# Minibinder interface edits against a bacterial four helix bundle protein

Target, a four helix bundle protein from Bacteria: MQNLRNDLSERLLEFAANTIKLGARLGRTAAGRHVAGQLMRSGTSSGANYEEACGAESRPDFIHKLQIVLKEVKEPLYWLRLIQKASLIHPADQNLSALLQEATELANIVAKSIITARTPR

Starting binder: DDDDDDEEEEIRRGFKLLVREFKQKYRQLHDLGDGDRRREKRDLRGIIRFLKRLAEVLVKDSKNPKIAAKIEKLGEKDVRELERLFRKI

Predicted structure:
């Protein structure tokens, strides 16, 4: 449990940093600035909420915070897909592809963590 | 160059979002019951921790020393402000 929390915390932190850096590459067009803002907001919110969840001292509080994290992690997946589909960054860009995969994996991990936290031992 | 300026500005916006989230929760703190207040204090601590770590990662990842120095100073300023507010709780 503790090692999984530390690993996910680090991955969400790196994810947030990478969404900020990717957003900087979206250019100064109105579409680029809008998508950058939405991507950055959702990417940082998921990480920050997970840090709050790591401080939880009760199971219900932890589960509640993880549900917020799950919702927030799914949002950057939408924006990353939009970047790819609209070619705001070259579709073959490896950093974009890696972030798409990471967002999907993080959402799966958080969803599983919620299921695990709800299950009596 | 222009790419470095875009990165710095996006980082400033990211830090501002976190600071705004902290201050919003902070302003609502005294309206909460004891259990909710305790949870909100933990949330506030979490935001500070995340901001510290985010600034450190962005400094470490930066390949431009001038940008890294600006990120470090901005992060230290924002963290110091939030820690000051937190100590008043």

All structures and binding outcomes described here were computed, and none was measured.

## The middle of the binder's two contact helices

Trial 1 combined L17V in helix 1 with F50L in helix 2 and ranked far worse than the starting design, the first baseline. Binder L17 had rested against target M40 and R41, and F50 against target L13, G47, A48 and E51. The variant could not be placed reliably. Smaller side chains may have left gaps, though neither edit was isolated.

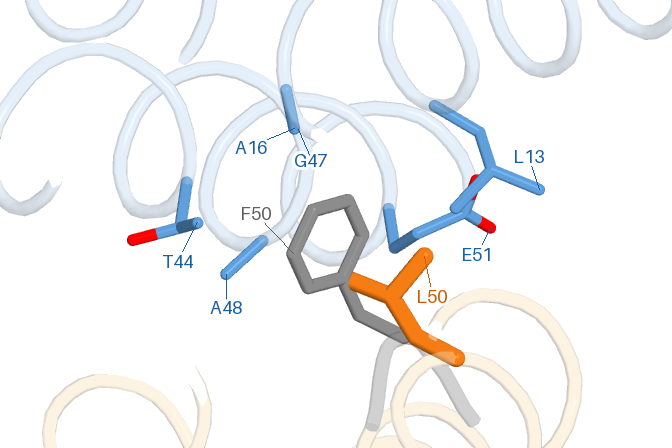
F50L near target L13, G47, A48 and E51, with the old side chain gray, the new one orange and target residues blue. Each close-up shows one of several predicted models, with close polar atoms joined by dashes; the discussion ignores those that don't recur across predictions.

Trial 2, F50W alone, was predicted to weaken binding. Tryptophan kept the phenylalanine's partners and also reached target L12, while binder I11 settled against target I20. These added contacts did not explain the decline; perhaps the larger ring fitted less comfortably.

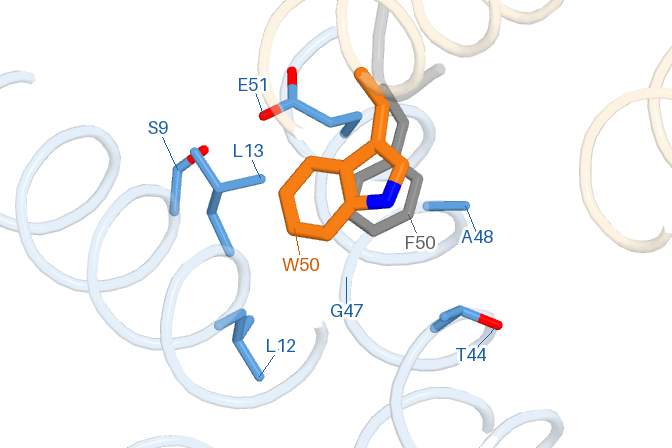
F50W among target L12, L13, G47, A48 and E51.

In trial 3, L18E with R53Q ranked far worse. Binder L18 in helix 1 had only grazed target A48, but R53 in helix 2 had hydrogen-bonded to target S9, formed salt bridges with target E10 and E51, and leaned on L13. No dependable complex emerged. Removing a positive charge beside those acids was a plausible cause, although the new glutamate may also have contributed.

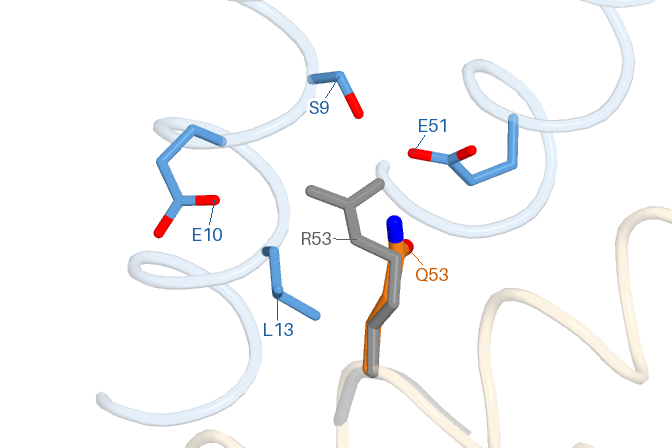
R53Q, laid onto the earlier design's pose, with target S9, E10, L13 and E51.

Trial 4 paired I11A and R13Q in helix 1, and predicted binding was weaker. Position 11 stayed marginal to target I20. Glutamine kept the arginine's contact with target M40 and removed a like-charge pairing with target R33, but binder E10 lost its salt bridge to R33. The edits' separate effects were unclear.

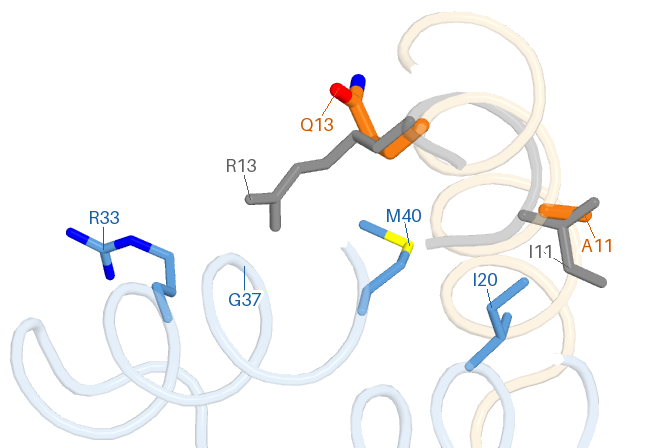
R13Q and I11A beside target I20, R33 and M40.

Trial 5, I11T with F50M, ranked far worse and yielded no trustworthy binding mode. Binder I11 had hardly reached target I20, whereas F50 lay over target G47 and A48. A flat ring may cover such small residues better than flexible methionine, but the polar threonine could have mattered too.

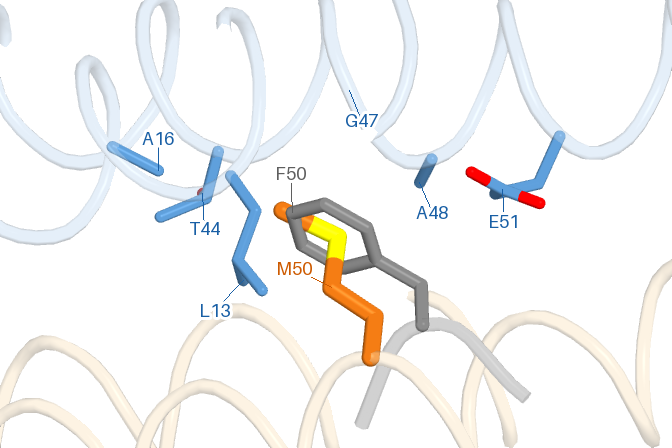
F50M with target L13, G47, A48 and E51.

Trial 6, L17H, was predicted to strengthen binding greatly. Histidine retained the leucine's contacts with target M40 and R41 and added a hydrogen bond to target S45, suggesting that this site suited a ring offering both bulk and a polar nitrogen. Elsewhere, binder I11 met target I20, binder R13 left M40, and binder E21 no longer sat near the like-charged target E52. L17H was carried into the baseline.

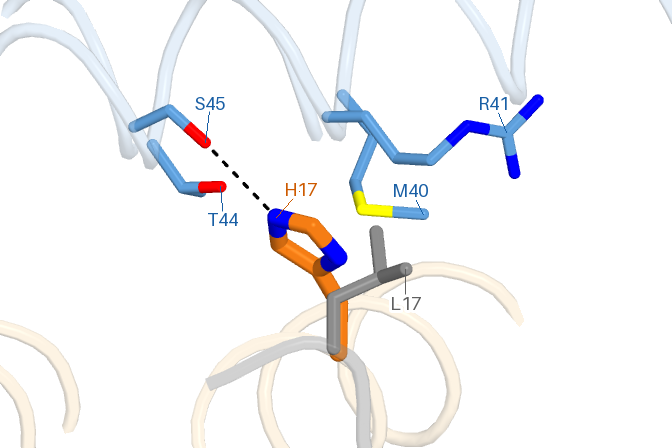
L17H next to target M40, R41, T44 and S45.

## Around target A17, I20 and R33

With L54I in trial 7, predicted binding was far weaker. This helix 2 leucine had nestled against target L13, A16 and A17, and the variant had no reliable placement. Isoleucine is equally large and similarly hydrophobic, so its branch nearer the backbone probably spoiled the fit or the helix.

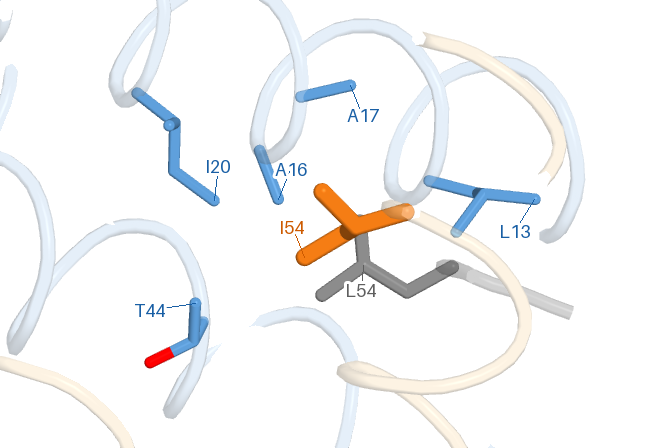
L54I facing target L13, A16, A17 and I20.

Trial 8 introduced E21P and L58Y and ranked far worse. Binder E21 had skimmed target S45, and L58 had sat against target A17; their replacements could not be positioned with confidence. Proline may have disrupted helix 1, tyrosine may have crowded the helix 2 contact, or both.

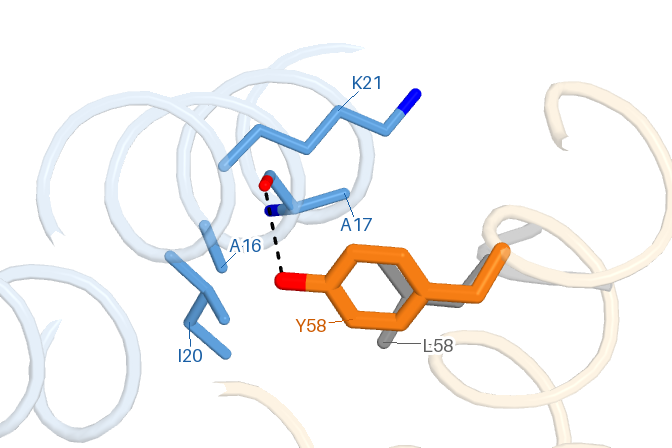
L58Y near target A16, A17, I20 and K21.

E10D and E21D, in trial 9, were predicted to weaken binding sharply. The shorter acid at binder position 10 kept target A24 but lost I20 and the salt bridge to R33, while position 21 remained peripheral to target S45. Hydrogen bonds from binder H17 to target S45 and from binder R42 to the target G55 backbone also disappeared. Reduced reach in helix 1 may have outweighed the extra packing gained by binder F50 and L54.

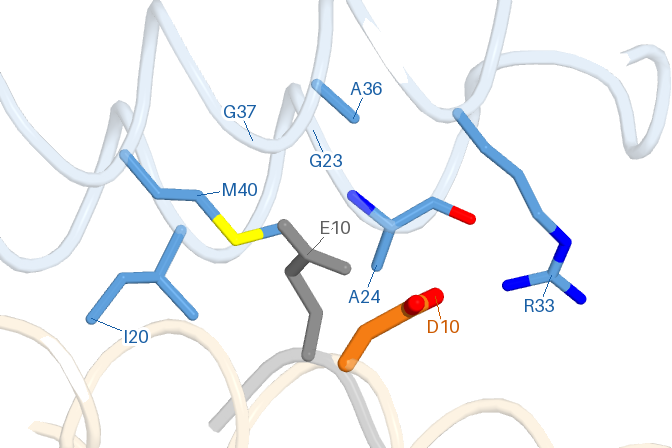
E10D with target I20, G23, A24 and R33.

Trial 10 combined D2A with R13Q and ranked better. Position 2, in the binder's opening loop, only brushed target R28 before and after. Glutamine lightly touched target M40 and removed the positive charge near target R33, and binder R39 gained a salt bridge to target D61. Relief of repulsion was plausible, but R13Q had also been part of the poorer pair in trial 4, so neither edit could take sole credit. Both joined L17H in the baseline.

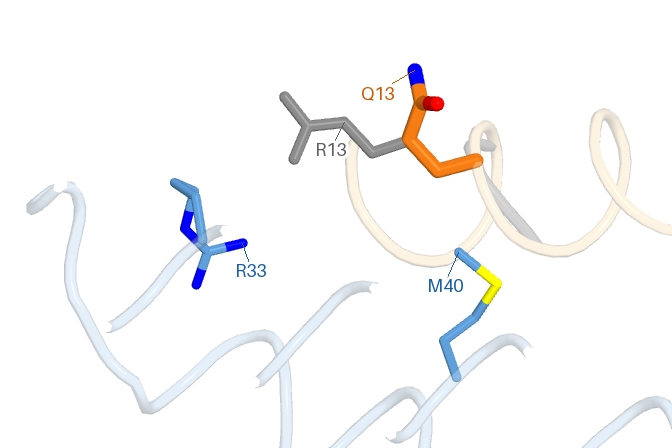
R13Q beside target R33 and M40.

## Polar contacts along the helices

Trial 11, I11L with D61S, ranked far worse. Leucine preserved the contact with target I20. In helix 2, serine exchanged a salt bridge to target K21 for a hydrogen bond and removed a negative charge near target E14; binder H17 also lost touch with target M40. The bridge may have been worth more than the repulsion cost, though I11L was not ruled out.

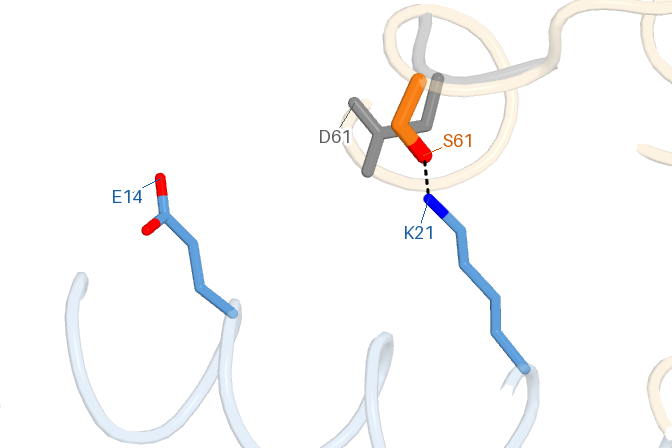
D61S with target E14 and K21.

In trial 12, E10K and D43N made predicted binding far weaker. Binder E10 had formed a salt bridge with target R33, and binder D43 with target K65, despite lying against the acidic target E52. The variant's position was uncertain. Lysine would face a like charge and asparagine cannot form a salt bridge, so either could have hurt.

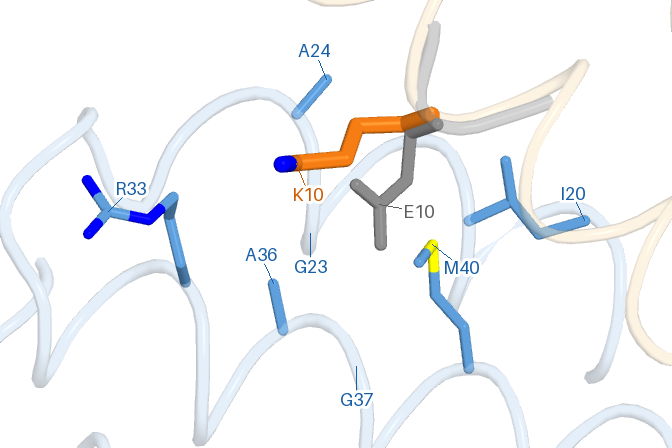
E10K near target I20, G23, A24 and R33.

Trial 13 paired E10D with E21F and ranked far worse, leaving no credible complex to inspect. In this baseline, binder E21 hydrogen-bonded to target S45, which a phenylalanine side chain cannot do. Aspartate at position 10 may also have fallen short of target I20 and R33, as in trial 9.

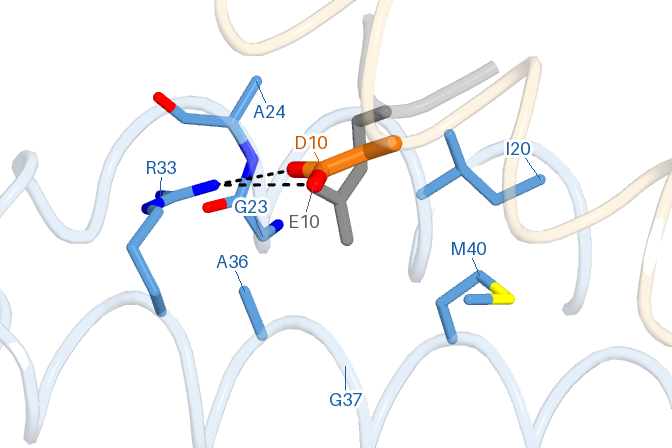
E10D among target I20, A24, R33 and M40.

A2Y and L18Q, in trial 14, were predicted to weaken binding greatly. Tyrosine reached target A24 and R25, glutamine turned a faint contact with target T44 into a hydrogen bond, and binder D3 gained a salt bridge to target R28. Binder E21, however, lost its bond to target S45. These mostly added contacts did not account for so large a decline.

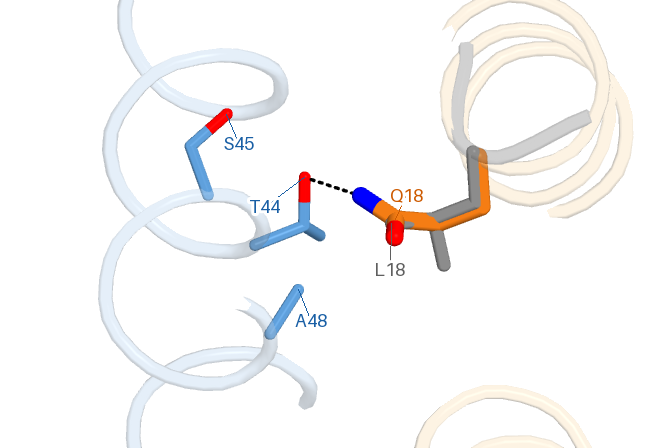
L18Q beside target T44, S45 and A48.

Trial 15 restored starting residues with A2D and H17L and ranked far worse. Position 2 remained at the fringe of target R28. Leucine still met target M40 and R41, but neither it nor binder E21 bonded to target S45, and E21 again lay near target E52. Together with trial 6, this supported a role for the histidine's hydrogen bonding.

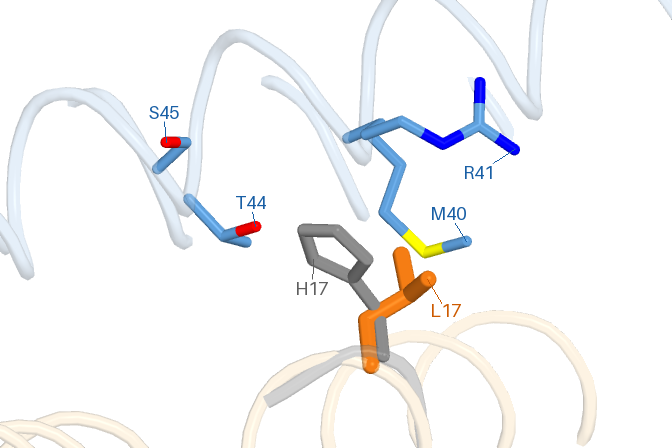
H17L with target M40, R41, T44 and S45.

After K25F in trial 16, predicted binding was far weaker. This helix 1 lysine had formed a salt bridge with target E52, albeit near target K65, whereas phenylalanine found no lasting partner. Contacts with target I20 and K21 were reshuffled, and binder D6 lost its bridge to target R28. The lysine may have helped hold the helix in position.

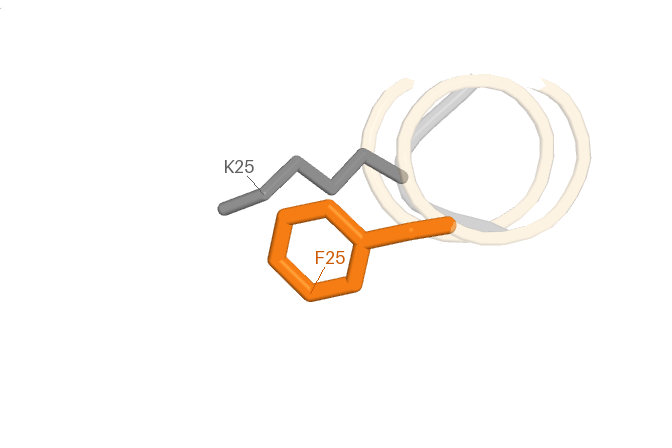
K25F, with the old binder laid onto the new pose and no target residue close enough to draw.

## The patches around target L13 and A24

Trial 17 combined F50L and R53K and ranked far worse, with no reliable docking. Binder F50 had spanned target L13, T44, G47, A48 and E51, beside the polar network linking binder R53 to target S9, E10 and E51. Leucine lacks the broad ring, and lysine keeps the charge but lacks arginine's forked hydrogen-bonding group; either loss could have mattered.

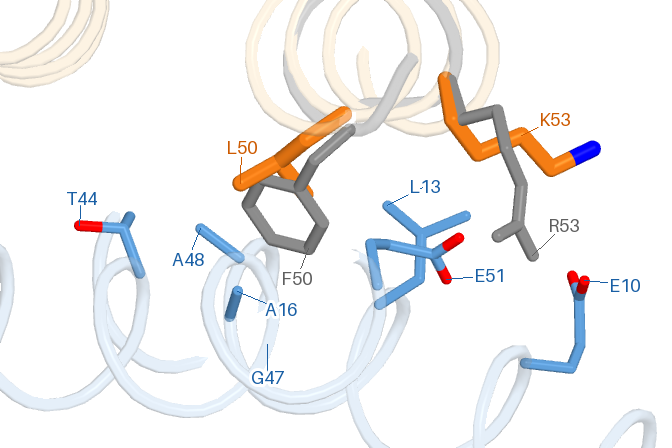
F50L and R53K, laid onto the earlier design's pose, with target E10, L13, G47, A48 and E51.

Trial 18 combined E7L and E10M, early in helix 1, and ranked better. Leucine lay against target K21 and A24, which the glutamate had scarcely reached. Methionine gave up the salt bridge to target R33, kept I20, G23 and A24, and added A36 and M40. Binder A2 met target A24 and R25, while binder H17 lost M40 but hydrogen-bonded to the target R41 backbone. Broader nonpolar contact seemed to compensate for the lost bridge, although neither edit was tested alone. Both were kept.

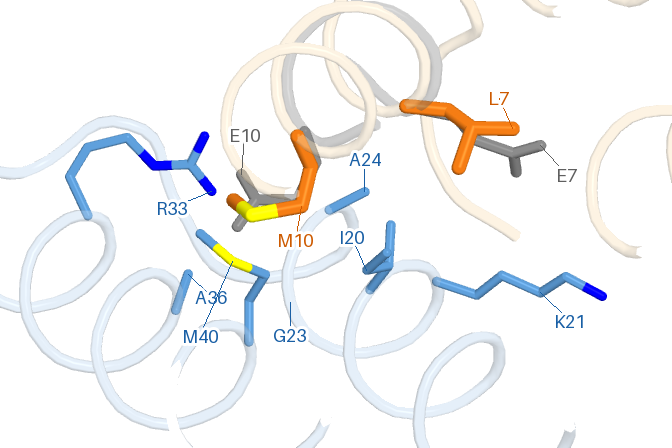
E10M and E7L with target I20, K21, A24, R33, A36 and M40.

## The whole interface

The best design came from trial 18 and carried D2A, E7L, E10M, R13Q and L17H. It ranked far better than the start, and its interface was predicted with confidence.

Final binder: DADDDDLEEMIRQGFKHLVREFKQKYRQLHDLGDGDRRREKRDLRGIIRFLKRLAEVLVKDSKNPKIAAKIEKLGEKDVRELERLFRKI

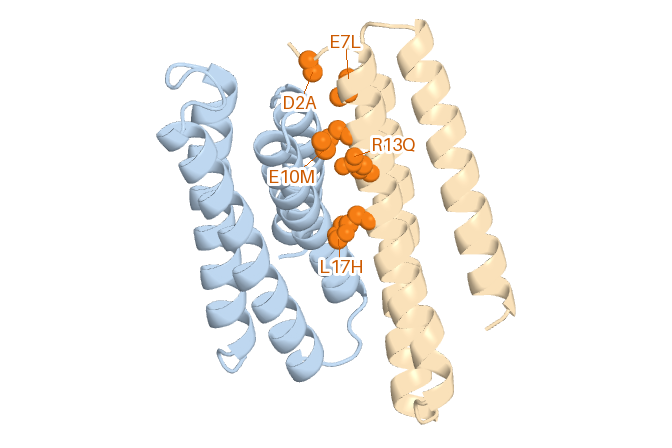
The final complex, with the target pale blue, the binder pale orange and side chains that differ from the start as orange spheres.

On binder helix 2, the predictions favored closely fitted hydrophobic side chains: phenylalanine at 50 over target G47 and A48, and leucine at 54, with V57 and L58 alongside, on the strip formed by target L13, A16, A17 and I20. Complementary charges bordered this core, with binder R53 meeting target E10 and E51, binder D43 meeting target K65, and binder D61 meeting target K21.

On helix 1, they favored histidine at 17 for hydrogen bonding to target S45, which binder E21 also reached, and lysine at 25 opposite target E52. Paired edits supported leucine at 7 with a long nonpolar side chain at 10, and neutral residues at 2 and 13.

The clearest changes to avoid, each tested alone, were tryptophan at 50, isoleucine at 54 and phenylalanine at 25. With less certainty about individual edits, the predictions also disfavored nonaromatic residues at 50, replacing R53, and aspartate or lysine at 10.